The target is a DUF2007 domain-containing protein, or possibly one domain of it, with the sequence: MEKNWVKIYTSTNYYQSEMVKQALAGQDIETVLLNKQDSSHRTFGNIEVYVHQSNFSDAIEILILNQIIL

The starting design is a minibinder of 78 residues: SMAEANVRNIYETRQSLTAQTVAAGGPEALRHLRKFLRVAQLLRIVAVKLGLTKLVRQIEELIKTLEEDVKEAEAAQQ

The two are predicted to dock like this:
């Protein structure tokens, strides 16, 4: 991942990570999803969600207020 | 758990970004520090609900540091 982007969320379920992306997009916060799951066995590994560090605080607040990181 | 891993990652990332913001200084540092403090306070509540006692203590130390950093930045902007 590029230097100024930070990981805010990790899940083993792509759908959950996509929901995080959509929640942040609704507040105009851009995300990048990095799928580290084995392509042969999609149930192994993690899917990571990144935001630019300038959006970190706003993104985390949105995740907490929407009860996503619990 | 995954919930614990996410909260710990946020705590660690916040601590690193706080250090960078303090080191950089400047007129926008206070605005960033106030946001960091608000998020740290919210994160503490989540850690308490998850029963992550050690992490709660770590976040409380971070909050105390952030409160001091905010006060110093406020004094510098007088």
């Amino acid at each position: 991942m590029e230097k100024n982007w930070v990981k805010i969320y990790t899940s083993t379920n792509y759908y959950q990570s996509e929901m995080v992306k959509q929640a942040l997009a609704g507040q105009d916060i851009e995300t990048v999803l990095l799928n580290k799951q084995d392509s042969s066995h999609r149930t192994f590994g993690n899917i990571e969600v990144y935001v630019h560090q300038s959006n970190f605080s706003d993104a985390i607040e949105i995740l907490i207020l929407n009860q996503i990181i619990l | 758990s995954m919930a614990e891993a996410n909260v710990r990652n946020i705590y660690e990332t916040r601590q690193s970004l706080t250090a960078q913001t303090v080191a950089a200084g400047g007129p926008e540092a206070l605005r960033h520090l106030r946001k960091f403090l608000r998020v740290a306070q919210l994160l503490r509540i989540v850690a308490v609900k998850l029963g992550l006692t050690k992490l709660v203590r770590q976040i409380e130390e971070l909050i105390k540091t952030l409160e001091e950093d905010v006060k110093e930045a406020e004094a510098a902007q007088q």

The site on the target combines a strand, running from Lys7 to Ser11, with a helix that presents Gln53, Phe56, Ser57, Asp58, Ile60, Glu61 and Ile64. Ile69 and Leu70 follow in the target's tail. The binder's first helix lies against the strand and reaches across to target Phe56, while its second helix runs along the target helix to the tail. All structures and binding outcomes described here are computed predictions, and none comes from an experiment. Swaps are always in the binder, and target residues are labelled as such.

## Mutant 1: Thr13Phe, Phe36Gln, Leu42Met

Together, Thr13Phe, Phe36Gln and Leu42Met are predicted to weaken binding greatly, and the starting design stays. In that design, binder Thr13 rests against target Val6 and Phe56, binder Phe36 grazes target Ser57, and binder Leu42 covers target Ile64. The model cannot place the mutant with confidence, so there are no new contacts to compare. A phenyl ring may be too bulky for position 13, but any of the three swaps could be responsible.

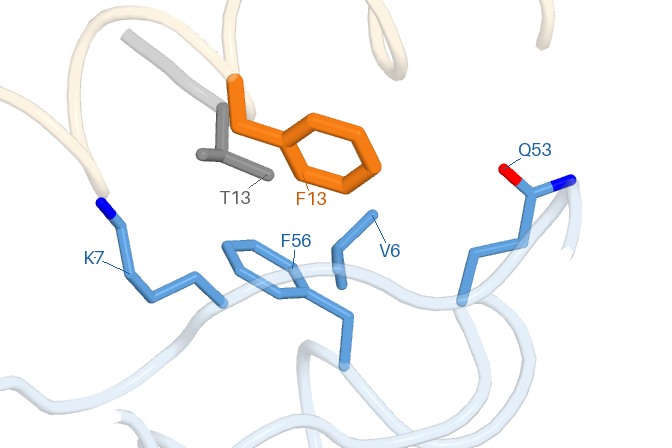
Thr13Phe beside target Val6, Lys7, Gln53 and Phe56, with the old side chain in gray, the new one in orange and the target's residues in blue. Each close-up shows one of several predicted models, with close polar atoms joined by dashes; the text counts only contacts that most of the models share.

## Mutant 2: Met2Glu

Met2Glu leaves predicted affinity about the same and is not kept. At the start of the first helix, the methionine lies against target Thr10 and Ser11. Glutamate stays in contact with target Ser11 and forms hydrogen bonds to it and to target Thr12, including that residue's backbone. The new polar contacts seem to make up for the lost packing, with nothing to spare.

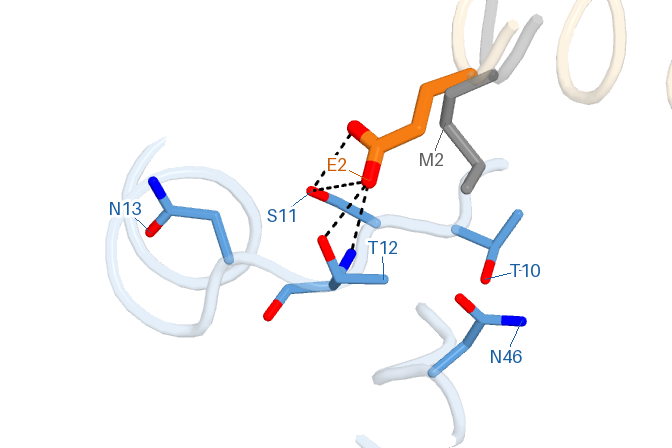
Met2Glu with target Thr10, Ser11, Thr12, Asn13 and Asn46.

## Mutant 3: Arg38Gly, Leu42Phe

With Arg38Gly and Leu42Phe, the design is much less likely to bind, by the model. Binder Arg38 leans on target Glu61 and forms a salt bridge with it, and glycine loses both interactions. The new Phe42 still meets target Ile64, but binder Val46 loses touch with target Ile64 and Leu70, and the leucine meets binder Asn6 and Ile10 instead. The missing charge pair, glycine's poor fit in a helix and the rearranged packing may all contribute.

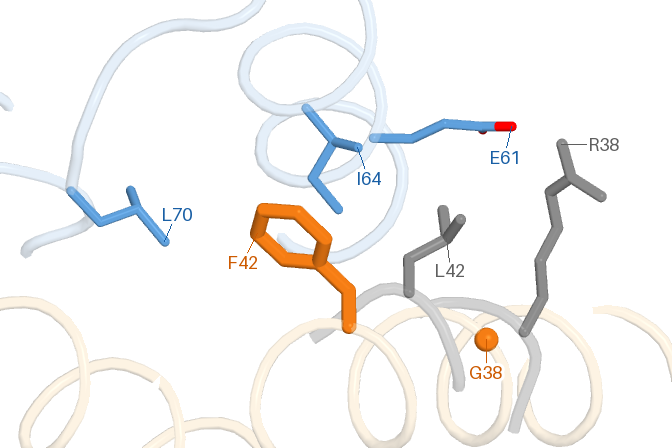
Leu42Phe and Arg38Gly with target Glu61, Ile64 and Leu70.

## Mutant 4: Asn6Lys

Asn6Lys is expected to hurt badly. The asparagine, in the first helix, sits against target Tyr9 and forms a hydrogen bond to the backbone of target Thr10. With lysine, no reliable arrangement of the complex emerges. A short amide can both donate and accept hydrogen bonds at the edge of a strand, and a long, charged side chain probably cannot reproduce that geometry.

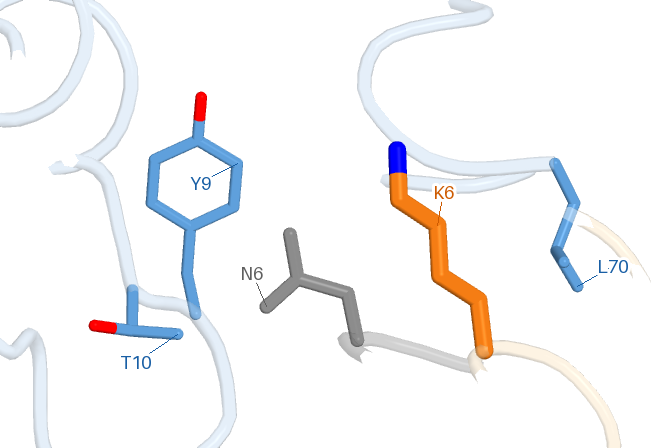
Asn6Lys with target Tyr9, Thr10 and Leu70.

## Mutant 5: Thr13Asp

For Thr13Asp, predicted affinity is far lower. Threonine nestles against target Val6 and Phe56, whereas aspartate only brushes target Lys7 and Phe56. The two side chains are similar in size, so charge is the likelier problem. A carboxylate is costly to strip of water beside nonpolar groups, and the nearby target lysine apparently does not repay that cost.

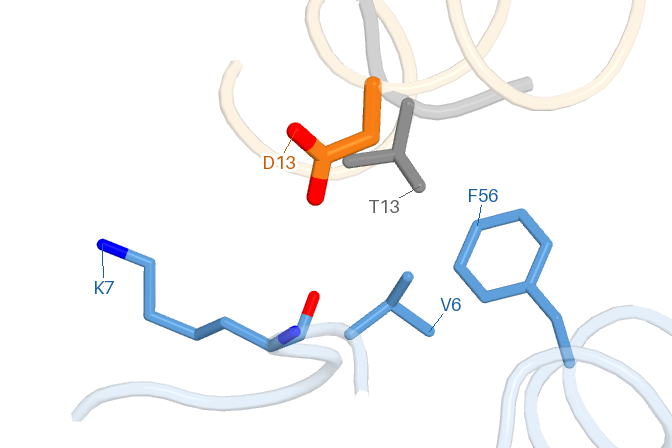
Thr13Asp with target Val6, Lys7 and Phe56.

## Mutant 6: Leu17Asp, Arg38Ile

Pairing Leu17Asp with Arg38Ile is predicted to weaken binding sharply. Binder Leu17 ordinarily lies against target Gln53 and Phe56, and binder Arg38 pairs with target Glu61. The mutant has no dependable predicted position on the target. Both swaps look like chemical mismatches, since one brings a charge to an aromatic surface and the other deprives an acid of its partner, but their effects cannot be separated.

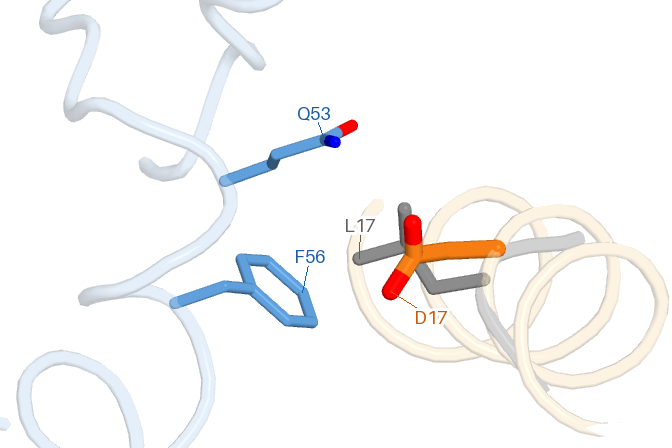
Leu17Asp with target Gln53 and Phe56.

## Mutant 7: Asn6Val, Thr13Lys, Lys35Ser

The combination of Asn6Val, Thr13Lys and Lys35Ser is expected to hurt severely. The model settles on no convincing complex, leaving only the old contacts as a guide. Valine lacks the amide that bonds to the backbone of target Thr10, lysine brings length and charge toward target Val6 and Phe56, and serine cannot replace the salt bridge from binder Lys35 to target Asp58. Each is a plausible cause.

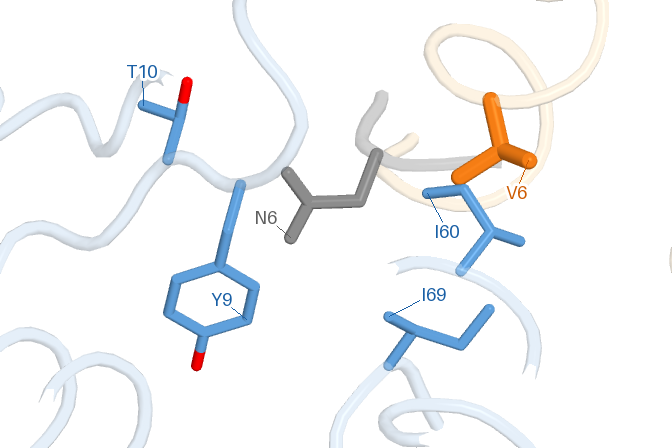
Asn6Val, with the mutant laid onto the earlier design's pose, beside target Tyr9, Thr10, Ile60 and Ile69.

## Mutant 8: Thr13Ser

Thr13Ser is predicted to strengthen binding, and this mutant becomes the best design so far. Serine keeps the hydroxyl and drops a methyl group. It still lies against target Phe56 but no longer against target Val6, and binder Met2 loses contact with target Ser11. These losses do not explain the gain. A small, neutral, unbranched residue may simply sit more comfortably here, an inference consistent with the poor showing of the mutants carrying phenylalanine, aspartate or lysine.

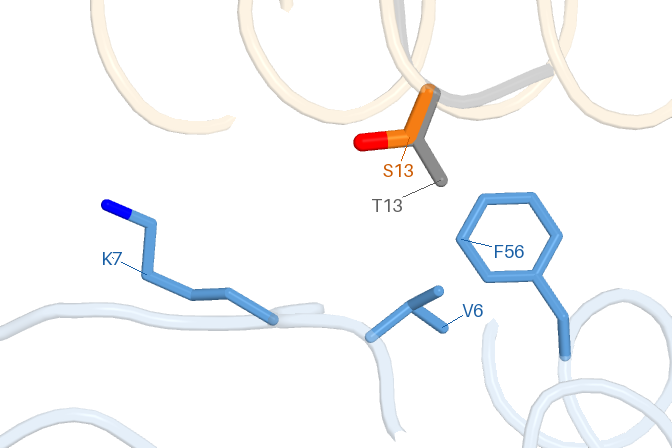
Thr13Ser with target Val6, Lys7 and Phe56.

## Mutant 9: Phe36Tyr

Added to the Ser13 design, Phe36Tyr makes little difference to predicted affinity, and phenylalanine stays. Either ring, projecting from the second helix, makes only glancing contact with target Ser57. The extra hydroxyl appears to be tolerated without finding a useful partner.

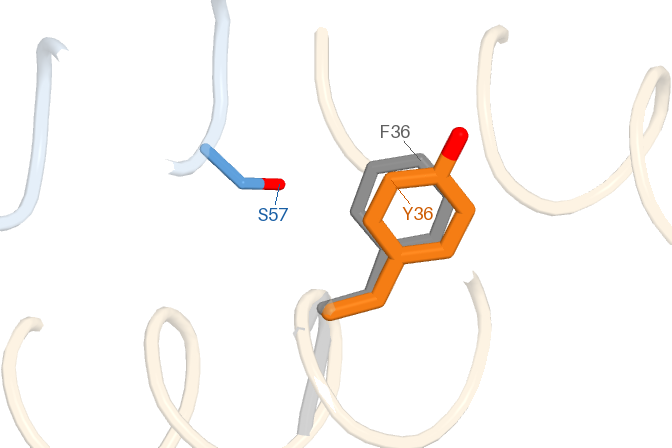
Phe36Tyr with target Ser57.

## Mutant 10: Ala3Val

Ala3Val makes binding much less likely, by the model. The alanine only skims target Ile69 and Leu70, while valine presses against the leucine, and the binder shifts. Binder Met2 now meets target Ile8 and Leu70. Binder Asn6 leaves target Tyr9 and Thr10 to bond with the backbone of target Ile8, and binder Ile10 parts from target Ile60. The larger side chain seems to gain its local contact at the expense of the whole helix's alignment.

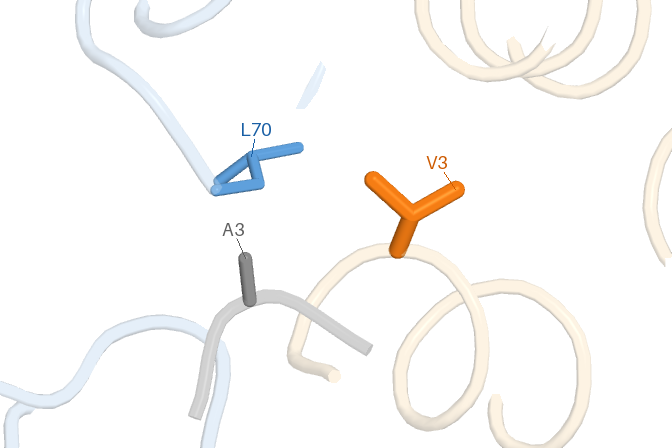
Ala3Val, with the old binder laid onto the new pose, beside target Leu70.

## Mutant 11: Ile10Thr, Thr18Leu, Leu50Ser

After Ile10Thr, Thr18Leu and Leu50Ser, predicted affinity falls steeply. In the best design so far, binder Ile10 meets target Ile60, binder Leu50 meets target Leu70, and binder Thr18 has no lasting contact with the target. The mutant's placement is uncertain. Making two hydrophobic contact residues smaller and polar is a reasonable explanation, although no single swap can be blamed.

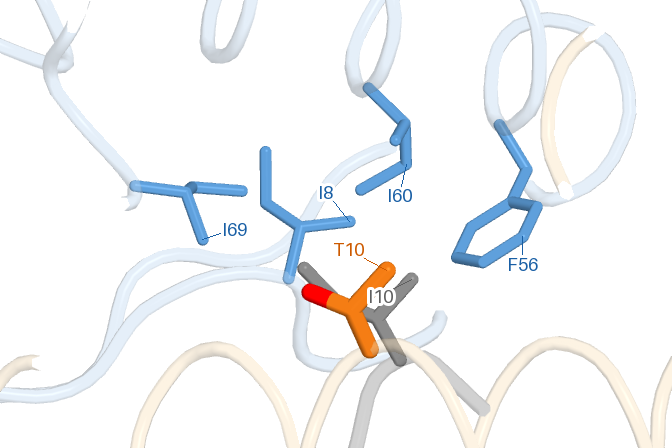
Ile10Thr with target Ile8, Phe56, Ile60 and Ile69.

## Mutant 12: Phe36Leu, Arg38His, Val39Asp

Phe36Leu, Arg38His and Val39Asp, all in the second helix, are together predicted to weaken binding greatly. No trustworthy bound structure results. Beforehand, binder Phe36 grazes target Ser57, binder Arg38 pairs with target Glu61, and binder Val39 sits against target Ser57 and Ile60. Aspartate at position 39 would put a negative charge on a partly nonpolar patch flanked by target acids. That looks unfavorable, but the other swaps may share the blame.

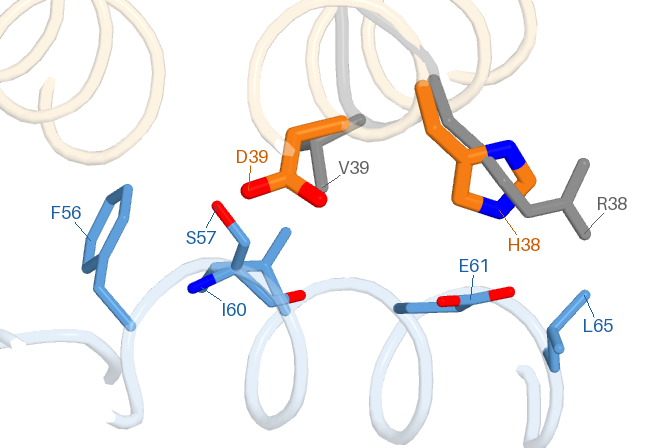
Val39Asp and Arg38His, with the mutant laid onto the earlier design's pose, beside target Phe56, Ser57, Ile60, Glu61 and Leu65.

## Mutant 13: Ser13Thr, Val39Ile, Gln58Met

Combining Ser13Thr, Val39Ile and Gln58Met lowers predicted affinity. The restored threonine regains target Val6, and the isoleucine reaches target Glu61 as well as Ser57 and Ile60. Binder position 58, in the third helix, makes no steady contact in either form. Elsewhere, binder Met2 gains target Ser11 and binder Val46 gains target Ile69, while binder Arg38 and Leu42 stop packing against target Glu61. Undoing the favorable serine swap could account for the decline, so the worth of Ile39 remains open.

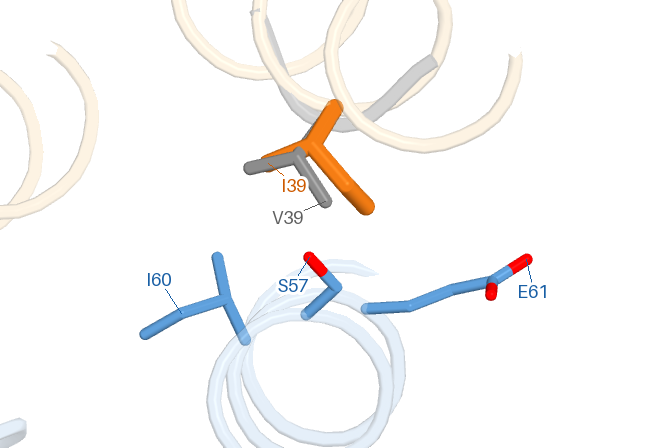
Val39Ile with target Ser57, Ile60 and Glu61.

## Mutant 14: Phe36Leu

On its own, Phe36Leu is expected to hurt a great deal. Leucine, like phenylalanine, hardly reaches target Ser57, yet the binder moves. Binder Met2 comes to lie on target Lys7 and Ile8, binder Asn6 trades target Tyr9 and Thr10 for the backbone of target Ile8, and binder Ile10 loses target Ile60. The pattern resembles that of Ala3Val. Since tyrosine is tolerated here, an aromatic ring may help hold the binder's helices in the arrangement that fits the site.

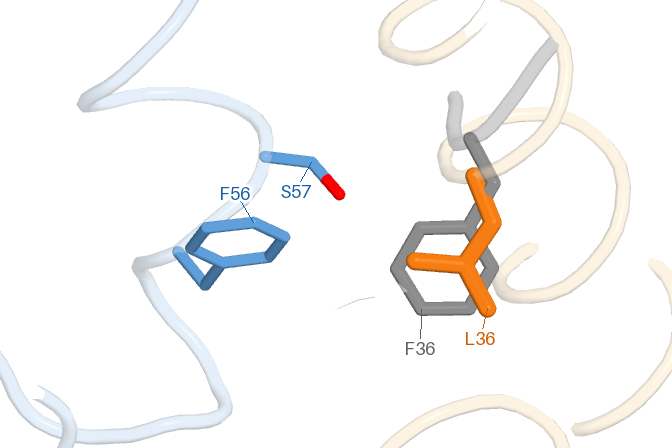
Phe36Leu with target Phe56 and Ser57.

## Mutant 15: Glu4Arg, Arg38His

With Glu4Arg and Arg38His, binding is more likely, by the model, and both swaps join Ser13 in the best design so far. Histidine replaces the salt bridge to target Glu61 with a hydrogen bond, while binder Lys35 gains a salt bridge to that glutamate and packs against target Asp58. Binder Arg14 slips away from target Phe56. Position 4 has no steady target contact before or after, though reversing its charge might suit the target's acidic character. Either swap could supply the gain.

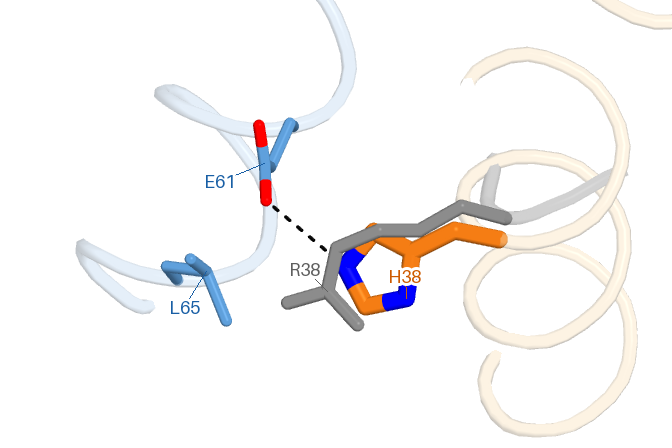
Arg38His with target Glu61 and Leu65.

## Mutant 16: Val46Glu

Val46Glu is predicted to weaken binding severely. Late in the second helix, the valine makes a hydrophobic contact with target Ile64. With glutamate there, the model finds no assured way to seat the binder. The likely reason is that an isoleucine surface offers a carboxylate nothing in exchange for the water it must shed.

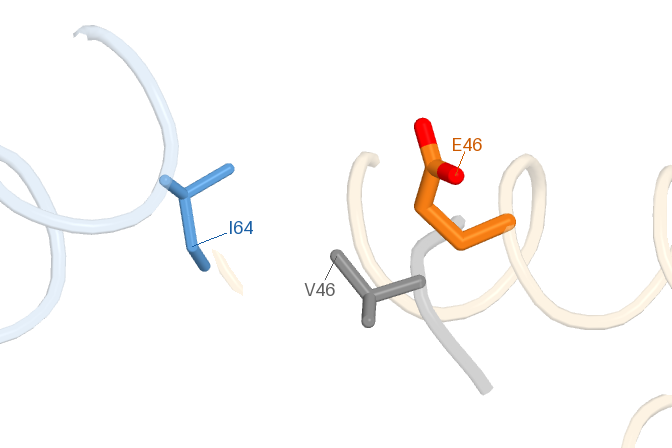
Val46Glu, with the mutant laid onto the earlier design's pose, beside target Ile64.

## Mutant 17: Met2Arg, Ala19Gly

Met2Arg and Ala19Gly together give a much lower predicted affinity. Methionine rests on target Thr10, whereas arginine makes only faint contact with target Thr10, Ser11, Thr12 and Asn46. Position 19 does not engage the target in either form, but glycine could loosen the first helix. Because glutamate is tolerated at position 2 in mutant 2, losing methionine is probably not the whole explanation.

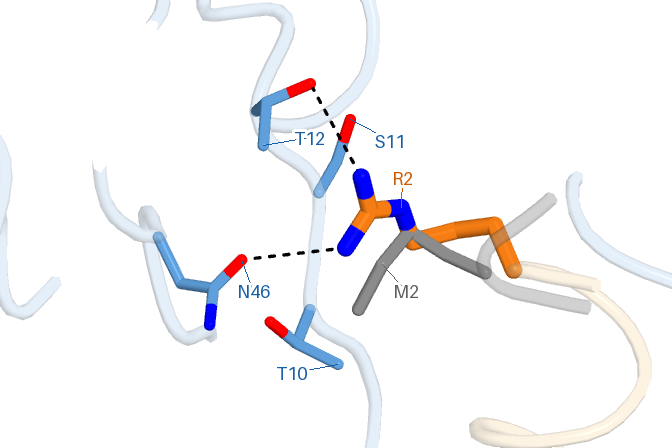
Met2Arg with target Thr10, Ser11, Thr12 and Asn46.

## Mutant 18: Arg14Ile, His38Arg, Thr53Asp

The set of Arg14Ile, His38Arg and Thr53Asp is expected to help, and all three are kept. Binder Arg14 has no steady partner in the best design so far, whereas isoleucine settles against target Phe56. Arginine at position 38 restores its salt bridge to target Glu61, as binder Lys35 gives up that pairing and its packing against target Asp58. Binder Met2 gains target Thr12, and binder Val46 gains target Ile69. Binder position 53, in the third helix, stays out of the interface. The new hydrophobic contact at position 14 is an appealing explanation, but no mutant isolates it.

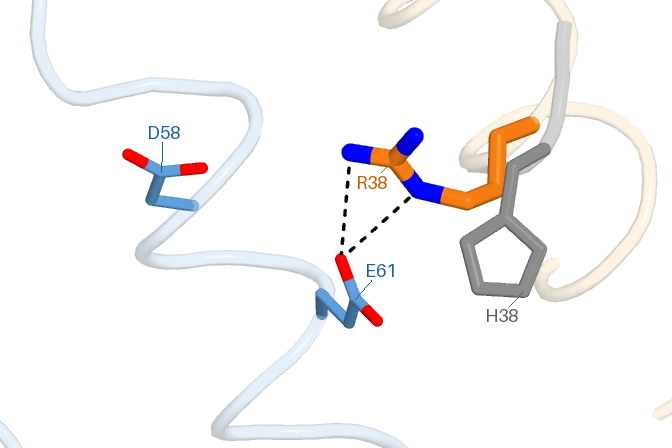
His38Arg with target Asp58 and Glu61.

## The resulting design

Mutant 18 is the best design overall, and its sequence is: SMARANVRNIYESIQSLTAQTVAAGGPEALRHLRKFLRVAQLLRIVAVKLGLDKLVRQIEELIKTLEEDVKEAEAAQQ

It differs from the start by Glu4Arg, Thr13Ser, Arg14Ile and Thr53Asp, with position 38 back at arginine. Its predicted affinity is far higher than the starting design's, and its interface is modelled with confidence.

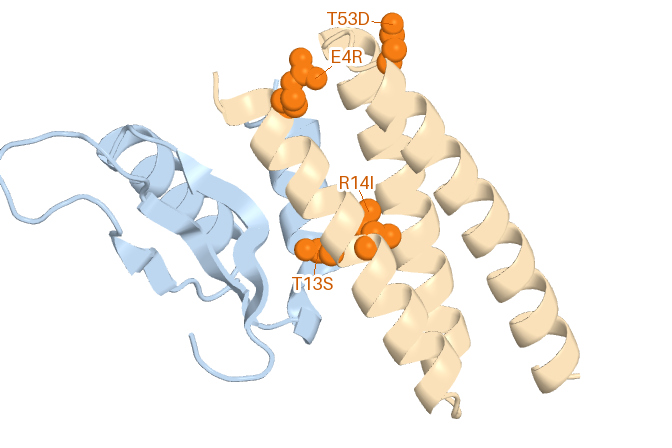
The whole final complex, with the target in pale blue, the binder in pale orange and the side chains that differ from the start as orange spheres.

Along the target strand, the predictions favor short amides that bond to the backbone: binder Asn6 to target Thr10, and binder Asn9 to target Lys7. Nearby, position 2 accepts methionine or glutamate. Around target Phe56, they favor a small, neutral serine at position 13, the only swap predicted to help when made alone, accompanied by the nonpolar binder residues Ile14 and Leu17.

Over target Ile60, Ile64, Ile69 and Leu70, the favored design lays a hydrophobic surface made of binder Ile10, Val39, Leu42, Val46 and Leu50, with binder Lys49 also reaching the tail. Target Asp58 and Glu61 are met by positive side chains at binder positions 35 and 38, although a hydrogen-bonding histidine at 38 also appears in an improved design.

The predictions argue against acids facing the nonpolar patches, most clearly at positions 13 and 46, and against lysine at position 6. They also favor keeping alanine at position 3 and an aromatic ring at position 36. Both scarcely contact the target, yet valine at the first or leucine at the second shifts the modelled binder and breaks contacts elsewhere in the interface.